# Substitutions in a minibinder against PilF

The target was the Tfp pilus assembly protein PilF.

Target sequence: MPKPGTEGSSVHRKLPKVKRVQTDDERVDEDLKVAKFYMRDDNLPGAYLRAQDAVKTQPDYSAAHYALAEIAQKMKKKDEAIAEFQTYLKLDPDGERAKEAHKALDQLK

Starting binder sequence: QNAAETKRYLREDIFRLARENPIDLGGLDEANFERQANEPPTPEELAIFRRIAEENDYQLLRDLVAQLERRVAQ

Here is the predicted structure of the unmutated complex.
């Protein structure tokens, strides 16, 4: 290390903190957790944003579609709620929420 | 505690929405914003968010900023 010439390098640069990149699974888990938090807090726009992100991130994850459907229904977005409940049932016809999705579709149609 | 979490999530979601859409953040740095998430928004930060919401025609963004403003006023 005989020539420590620091003047020609980035001596004033603050090293940025490295942020770990979320996996898609982690992002969707966070989205759905925060969407539930927003729903309890009566923040429908925030819940909607998070559920939309979950569906965009993992479009084959049935729980994300159910969350978006439920939130859209509460926001009076009838066509979107119908489409998302139908997608849930397509992905997971015997899923944990299948009875609720069928009931919601009956009420919306 | 729930109030602090609500404000943090709202700030994060405003940035996420802005990053994923062609929205000008007016000089806000996402990394610096995340470092400040546990603190109340400053009046300057709120003014920037309000301006962004008014200058962009994204109803979801307007709704999120309005909710953040209400939580800070409490």
């Amino acid at each position: 290390m005989p020539k420590p010439g620091t003047e020609g390098s980035s001596v004033h640069r603050k090293l940025p903190k490295v942020k770990r990149v979320q996996t898609d699974d982690e992002r969707v888990d966070e989205d759905l957790k925060v969407a539930k938090f927003y729903m309890r807090d009566d923040n429908l726009p925030g819940a909607y944003l998070r559920a939309q992100d979950a569906v965009k991130t993992q479009p084959d994850y049935s729980a994300a579609h159910y969350a978006l459907a439920e939130i859209a229904q509460k926001m009076k977005k009838k066509d979107e709620a119908i489409a998302e409940f139908q997608t849930y049932l397509k992905l997971d016809p015997d899923g944990e929420r299948a009875k609720e999705a069928h009931k919601a579709l009956d009420q919306l149609k | 505690q729930n109030a602090a979490e609500t404000k943090r999530y709202l700030r994060e979601d405003i940035f996420r929405l802005a990053r994923e859409n062609p929205i000008d953040l007016g000089g806000l740095d996402e990394a610096n914003f995340e470092r400040q998430a546990n603190e109340p928004p400053t009046p300057e930060e709120l003014a920037i968010f309000r301006r962004i919401a008014e200058e962009n025609d994204y109803q979801l963004l307007r709704d999120l900023v309005a909710q953040l403003e209400r939580r800070v006023a409490q």

All structures and binding effects described here came from computation, not from measurement.

1. The first mutant carried E12W, in helix 1 of the binder. Glu12 had formed a salt bridge with target Arg50 while lying close to the like-charged target Glu30. When E12W was applied, predicted binding went up sharply, and the mutant became the running best. Trp12 only grazed Arg50, and binder Thr6 gained packing against target Asp41. With so little contact from the new ring, relief of the repulsion from Glu30 was a plausible cause.

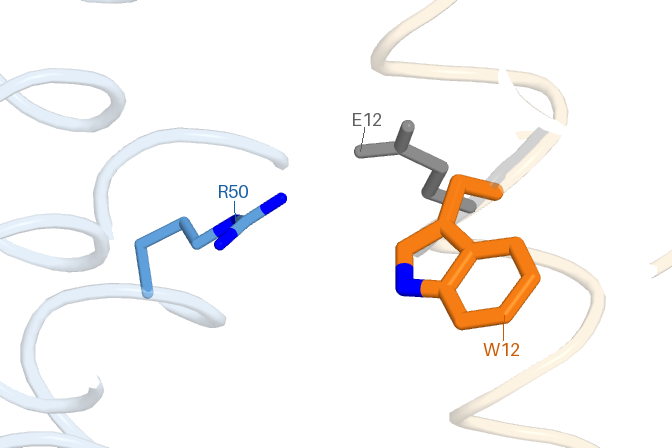
E12W beside target Arg50, with the old side chain in gray, the new one in orange and target residues in blue. The close-ups each come from a single predicted structure, whose polar contacts are dashed; the text goes by what most predictions agree on, which may be fewer bonds.

2. D13L replaced a helix 1 aspartate that hydrogen-bonded to target Tyr38, formed a salt bridge with Arg50 and packed against both, as well as Leu49. It seemed that D13L left predicted affinity far lower, and the running best was retained. The mutant could not be placed on the target with confidence. Leucine is similar in size to aspartate but can make neither polar interaction, which suggested that the carboxylate was what this site required.

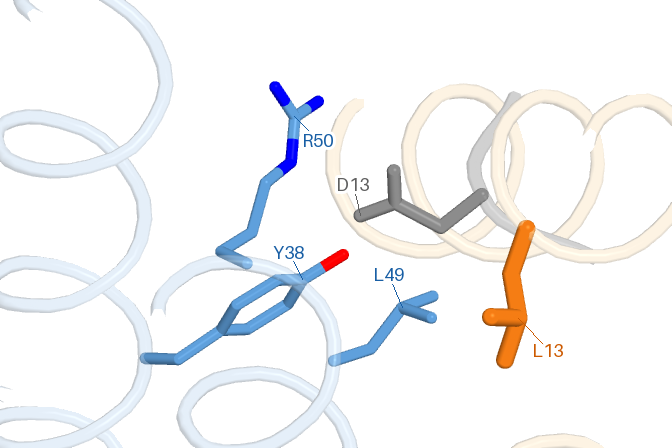
D13L, overlaid on the earlier pose, with target Tyr38, Leu49 and Arg50.

3. L64I altered helix 4, where binder Leu64 rested against target Pro45. This substitution strongly disfavored modelled binding and was dropped. No reliable arrangement of the complex emerged. Isoleucine is as hydrophobic as leucine, but it branches nearer the backbone and is less at ease in a helix, so shape probably mattered as well as nonpolar character.

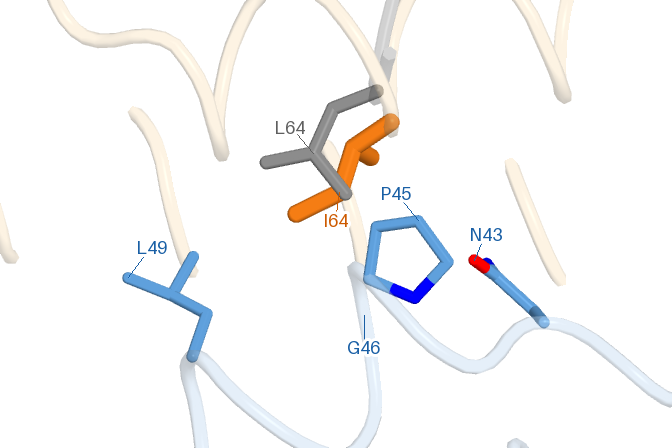
L64I with target Asn43, Pro45, Gly46 and Leu49.

4. L64N exchanged the same leucine, and its contact with target Pro45, for asparagine. With L64N in the binder, predicted binding fell steeply, so Leu64 stayed. The binding geometry was again uncertain. Asparagine roughly follows the branching of leucine, but its amide would presumably have given up water without finding a hydrogen-bond partner on the proline ring.

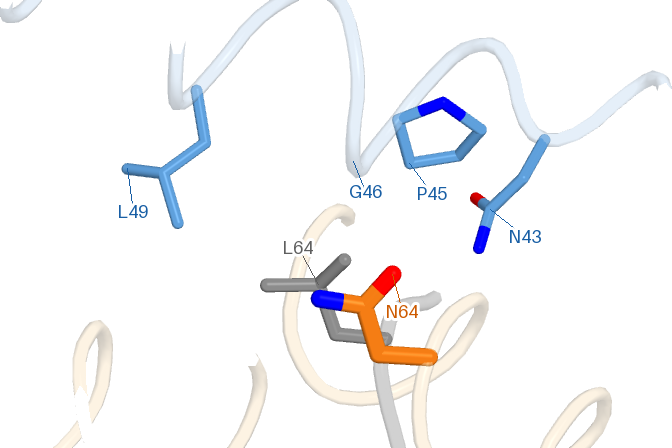
L64N, overlaid on the earlier pose, with target Asn43, Pro45, Gly46 and Leu49.

5. L64G removed the binder side chain that lay on target Pro45 altogether. It appeared to leave computed affinity much lower and was not kept. The model settled on no dependable binding mode. Glycine offers almost no surface for packing and tends to loosen helices, and either effect could have contributed.

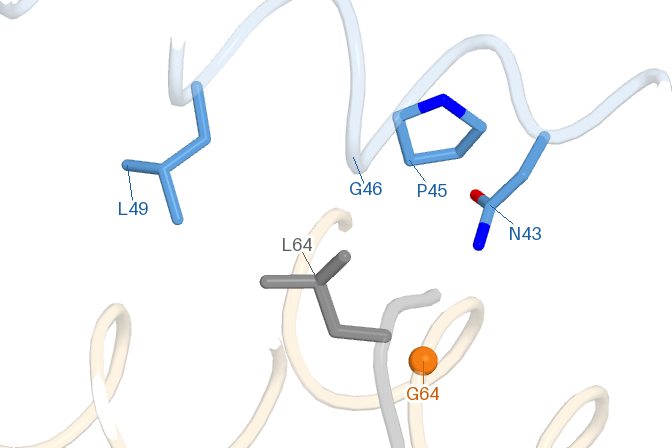
L64G, overlaid on the earlier pose, with target Asn43, Pro45, Gly46 and Leu49.

6. L64E put a negative charge where Leu64 met target Pro45. The substitution heavily disfavored predicted binding, and the running best stood. This mutant also lacked a trustworthy placement. Glutamate suits helices well, so helix propensity alone was unlikely to explain the results at this position. Together they pointed to a need for a nonpolar side chain shaped like leucine.

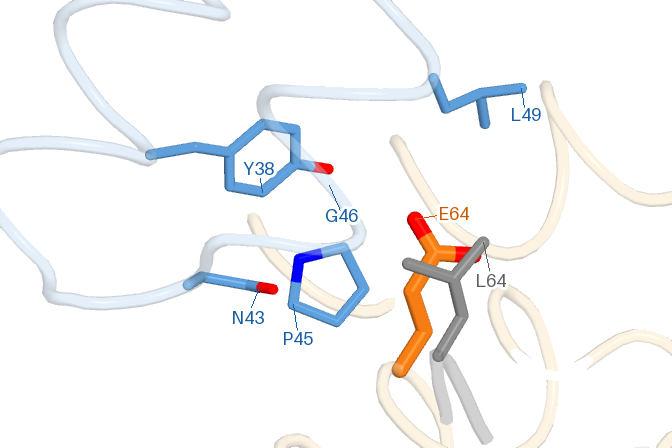
L64E, overlaid on the earlier pose, with target Tyr38, Asn43, Pro45, Gly46 and Leu49.

7. E5Q changed a glutamate near the start of binder helix 1 that packed against target Phe37. When it was introduced, predicted binding rose greatly, and E5Q+E12W became the running best. Gln5 made the same contact, so the contacts did not explain the gain. Glutamine keeps the length of glutamate without the charge, and a neutral amide may have been easier to accommodate beside an aromatic ring.

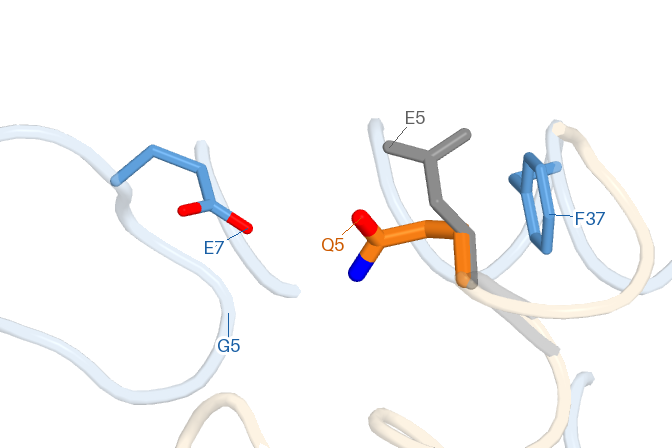
E5Q, with the earlier binder overlaid on the new pose, near target Gly5, Glu7 and Phe37.

8. Y9R replaced a helix 1 tyrosine that packed against target Val34, Phe37 and Tyr38 and shared a backbone hydrogen bond with Tyr38. It seemed to leave modelled affinity far lower, and Tyr9 was kept. Arg9 reached the same residues but lost the hydrogen bond. Binder Gln5 also left Phe37, and the hydrogen bonds from binder Thr6 to Asp41 and from the Leu10 backbone to Tyr38 disappeared. A flexible, charged side chain probably seated the helix less well on this largely nonpolar patch.

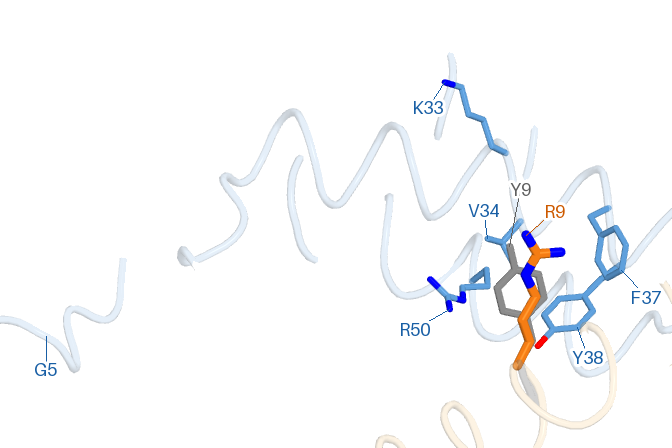
Y9R with target Lys33, Val34, Phe37, Tyr38 and Arg50.

9. R71L lay in helix 4, where binder Arg71 held target Asp41 through a salt bridge and a hydrogen bond to its backbone. The substitution strongly disfavored computed binding and was discarded. Leu71 made no lasting contact with the target, and binder Thr6 no longer packed against Phe37. Leucine, being short and nonpolar, presumably had nothing to offer the aspartate.

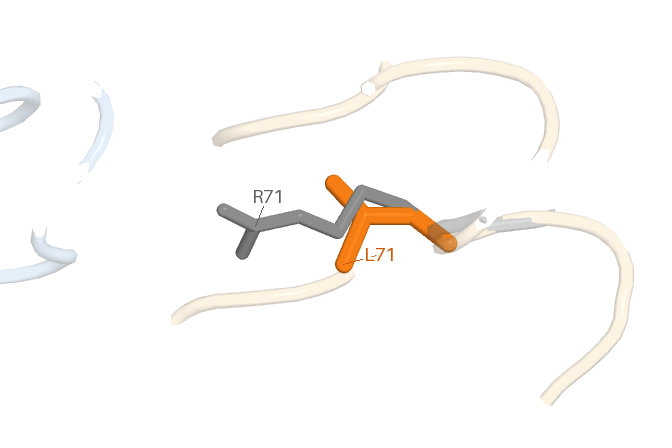
R71L, with the earlier binder overlaid on the new pose and no target residue close enough to be drawn.

10. Y9W enlarged the binder ring that lay across target Val34, Phe37 and Tyr38, at the position of a backbone hydrogen bond to Tyr38. Once Y9W was applied, predicted binding went far down, leaving the running best unchanged. Trp9 kept the packing partners but not the hydrogen bond, and the binder shifted. Its Gln5 and Thr6 both lost Phe37, and Thr6 lost its hydrogen bond to Asp41. As with arginine, a longer side chain seemed to unsettle the neighboring contacts, so aromatic character alone was apparently insufficient.

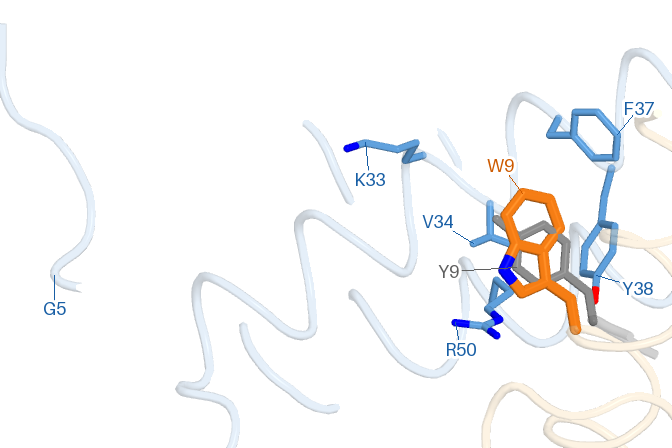
Y9W with target Lys33, Val34, Phe37, Tyr38 and Arg50.

11. E20Y replaced a helix 1 glutamate that formed a salt bridge with target Arg27 and lay near the like-charged Asp53. It appeared to leave predicted affinity much lower and was not carried forward. The position of the mutant on the target was poorly defined. Although Glu20 had mixed charges around it, as Glu12 did, here the salt bridge probably outweighed the repulsion, or the ring did not fit.

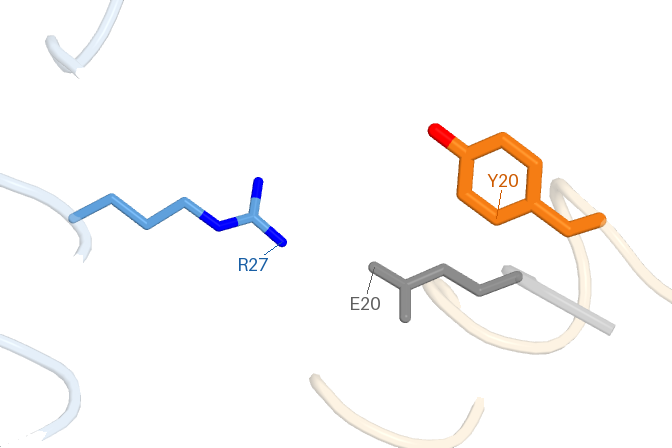
E20Y, overlaid on the earlier pose, with target Arg27.

12. Q5Y placed an aromatic ring where binder Gln5 packed against target Phe37. This substitution greatly disfavored modelled binding, and Gln5 remained. Rather than stacking on Phe37, Tyr5 found no stable contact with the target. The rigid ring may have been unable to lie where the slender glutamine chain had.

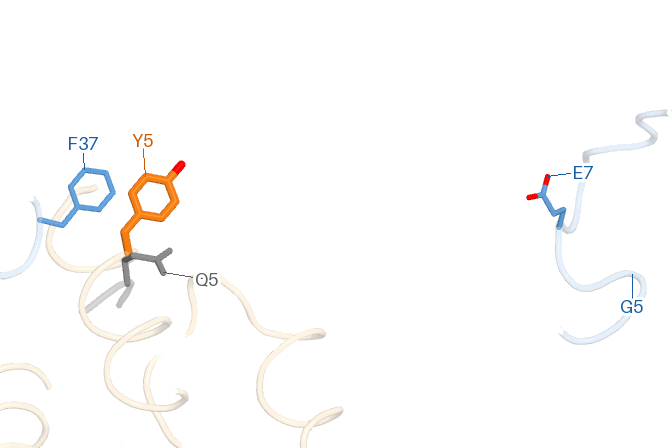
Q5Y with target Gly5, Glu7 and Phe37.

13. Q5I exchanged the same glutamine, still against target Phe37, for isoleucine. With Q5I applied, computed binding dropped sharply, and the substitution was set aside. No convincing complex was obtained. Considered with glutamate and tyrosine, this suggested that the position preferred a flexible, uncharged side chain, and that hydrophobic bulk did not help merely because a phenylalanine was nearby.

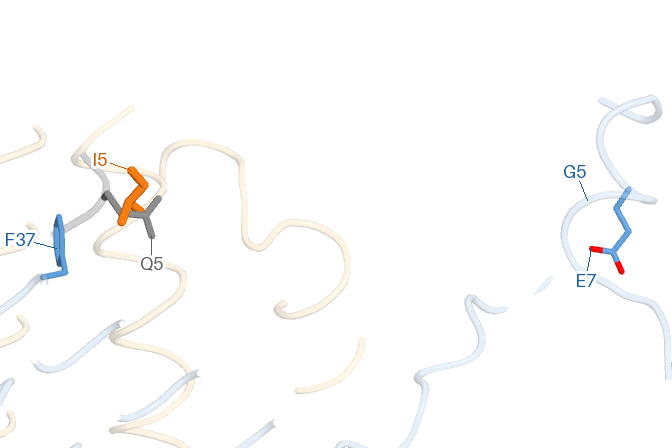
Q5I with target Gly5, Glu7 and Phe37.

14. L10V shortened a helix 1 leucine that packed against target Tyr38 and hydrogen-bonded to it through the backbone. It seemed that L10V left predicted affinity far lower, so Leu10 was retained. The mutant's docking was uncertain. Valine has the same backbone atoms, so the likely causes were its shorter reach and its branching next to the helix.

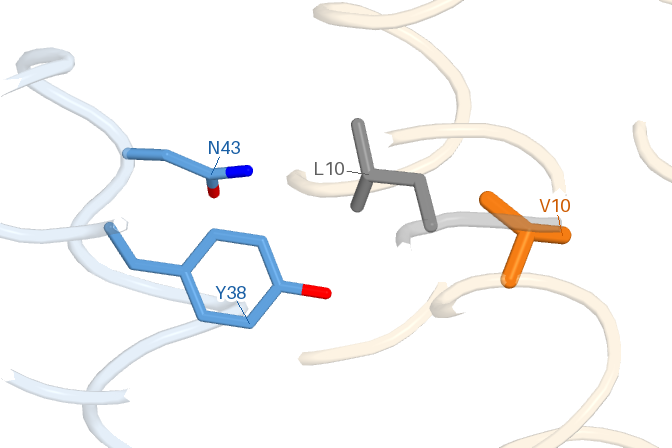
L10V, overlaid on the earlier pose, with target Tyr38 and Asn43.

15. R16G removed a helix 1 side chain that formed a salt bridge with target Asp53 but sat close to the positive Arg27 and Arg50. The substitution had a roughly neutral influence on predicted binding, and the running best kept Arg16. Gly16 had no persistent contact with the target. Attraction and repulsion had perhaps nearly cancelled, leaving the arginine with little net contribution.

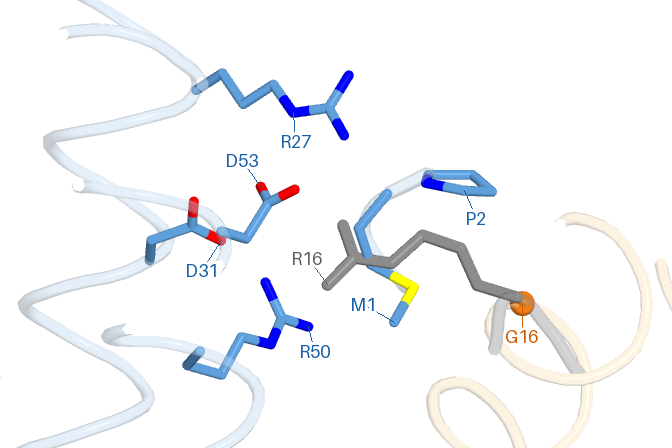
R16G with target Arg27, Asp31, Arg50 and Asp53.

16. T6S took a methyl group from binder Thr6, which packed against target Phe37 and Asp41 and hydrogen-bonded to Asp41. When T6S was applied, predicted binding went up, and E5Q+T6S+E12W became the running best. Ser6 kept the hydrogen bond and the contact with Phe37 but no longer packed against Asp41. The hydroxyl seemed to be the useful part, and losing the branch may have eased crowding or suited the helix better.

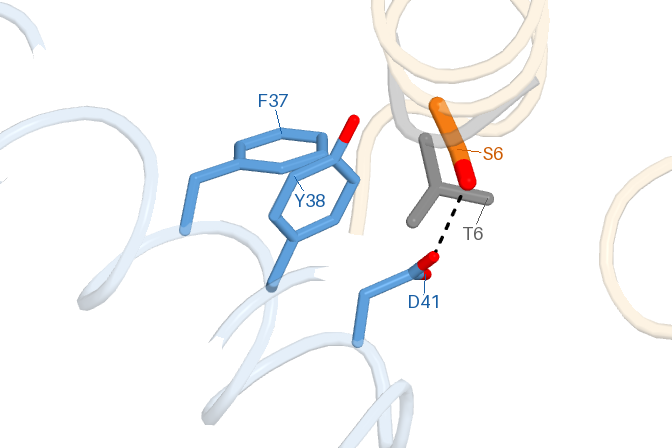
T6S with target Phe37, Tyr38 and Asp41.

17. R71W put tryptophan in place of the helix 4 arginine that gripped both the side chain and the backbone of target Asp41. It appeared to leave computed affinity lower and was dropped. Trp71 did not engage the target consistently, and the binder moved. Its Tyr9 and Leu10 lost packing against target Tyr38, Tyr9 lost its backbone hydrogen bond, and Ser6 came to touch Tyr38. Binder Arg35 also approached the like-charged target Lys19. The link to Asp41 had probably helped to hold the whole binder in register.

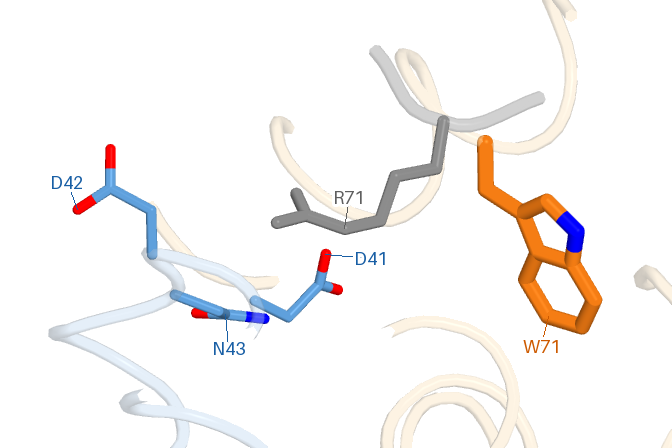
R71W with target Asp41, Asp42 and Asn43.

18. R71Y substituted tyrosine for the same arginine, with its salt bridge and backbone hydrogen bond to target Asp41. It disfavored predicted binding, and Arg71 stayed. Tyr71 did hydrogen-bond to Asp41, and binder Asn2 and Asp13 gained packing against target Phe37 and Arg50, respectively, while binder Gln67 lost Pro45. A neutral hydrogen bond apparently could not replace the charge pair, which leucine and tryptophan had also lacked.

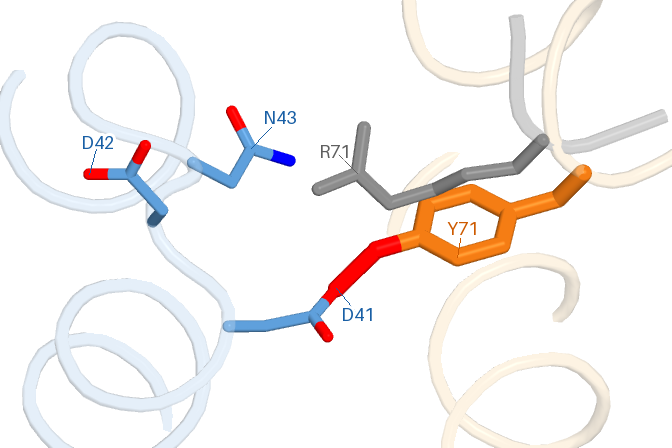
R71Y with target Asp41, Asp42 and Asn43.

The best design overall was E5Q+T6S+E12W. It was predicted to bind far better than the starting binder, and its interface was modelled with confidence.

Final binder sequence: QNAAQSKRYLRWDIFRLARENPIDLGGLDEANFERQANEPPTPEELAIFRRIAEENDYQLLRDLVAQLERRVAQ

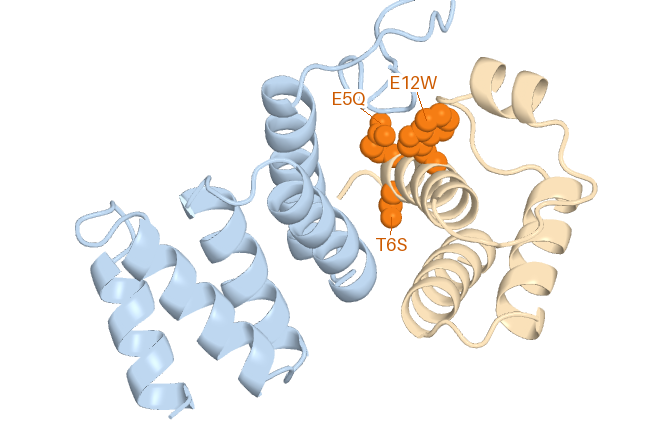
The final complex, with the target in pale blue, the binder in pale orange and the side chains that differ from the start as orange spheres.

The predictions favored a binder whose helix 1 fitted closely over target Val34, Phe37 and Tyr38, with tyrosine at position 9 and leucine at 10. Beside Phe37 they preferred neutral glutamine at 5 and a small serine at 6, whose hydroxyl reached Asp41. On helix 4 they favored leucine at 64 against target Pro45, which binder Leu60, Asp63 and Gln67 also touched, although those were not varied.

Charge was favored where binder Asp13 met target Arg50 and Tyr38, Glu20 met Arg27, and Arg71 met Asp41. Not every salt bridge mattered: Arg16 was dispensable in the model, and position 12, near target Glu30, did better with tryptophan than with glutamate. The predictions argued against nonpolar or aromatic replacements at 5, 13, 20 and 71, longer side chains at 9, and polar residues or glycine at 64. They also disfavored branching next to the backbone at 5, 6, 10 and 64, even where the exchange looked conservative.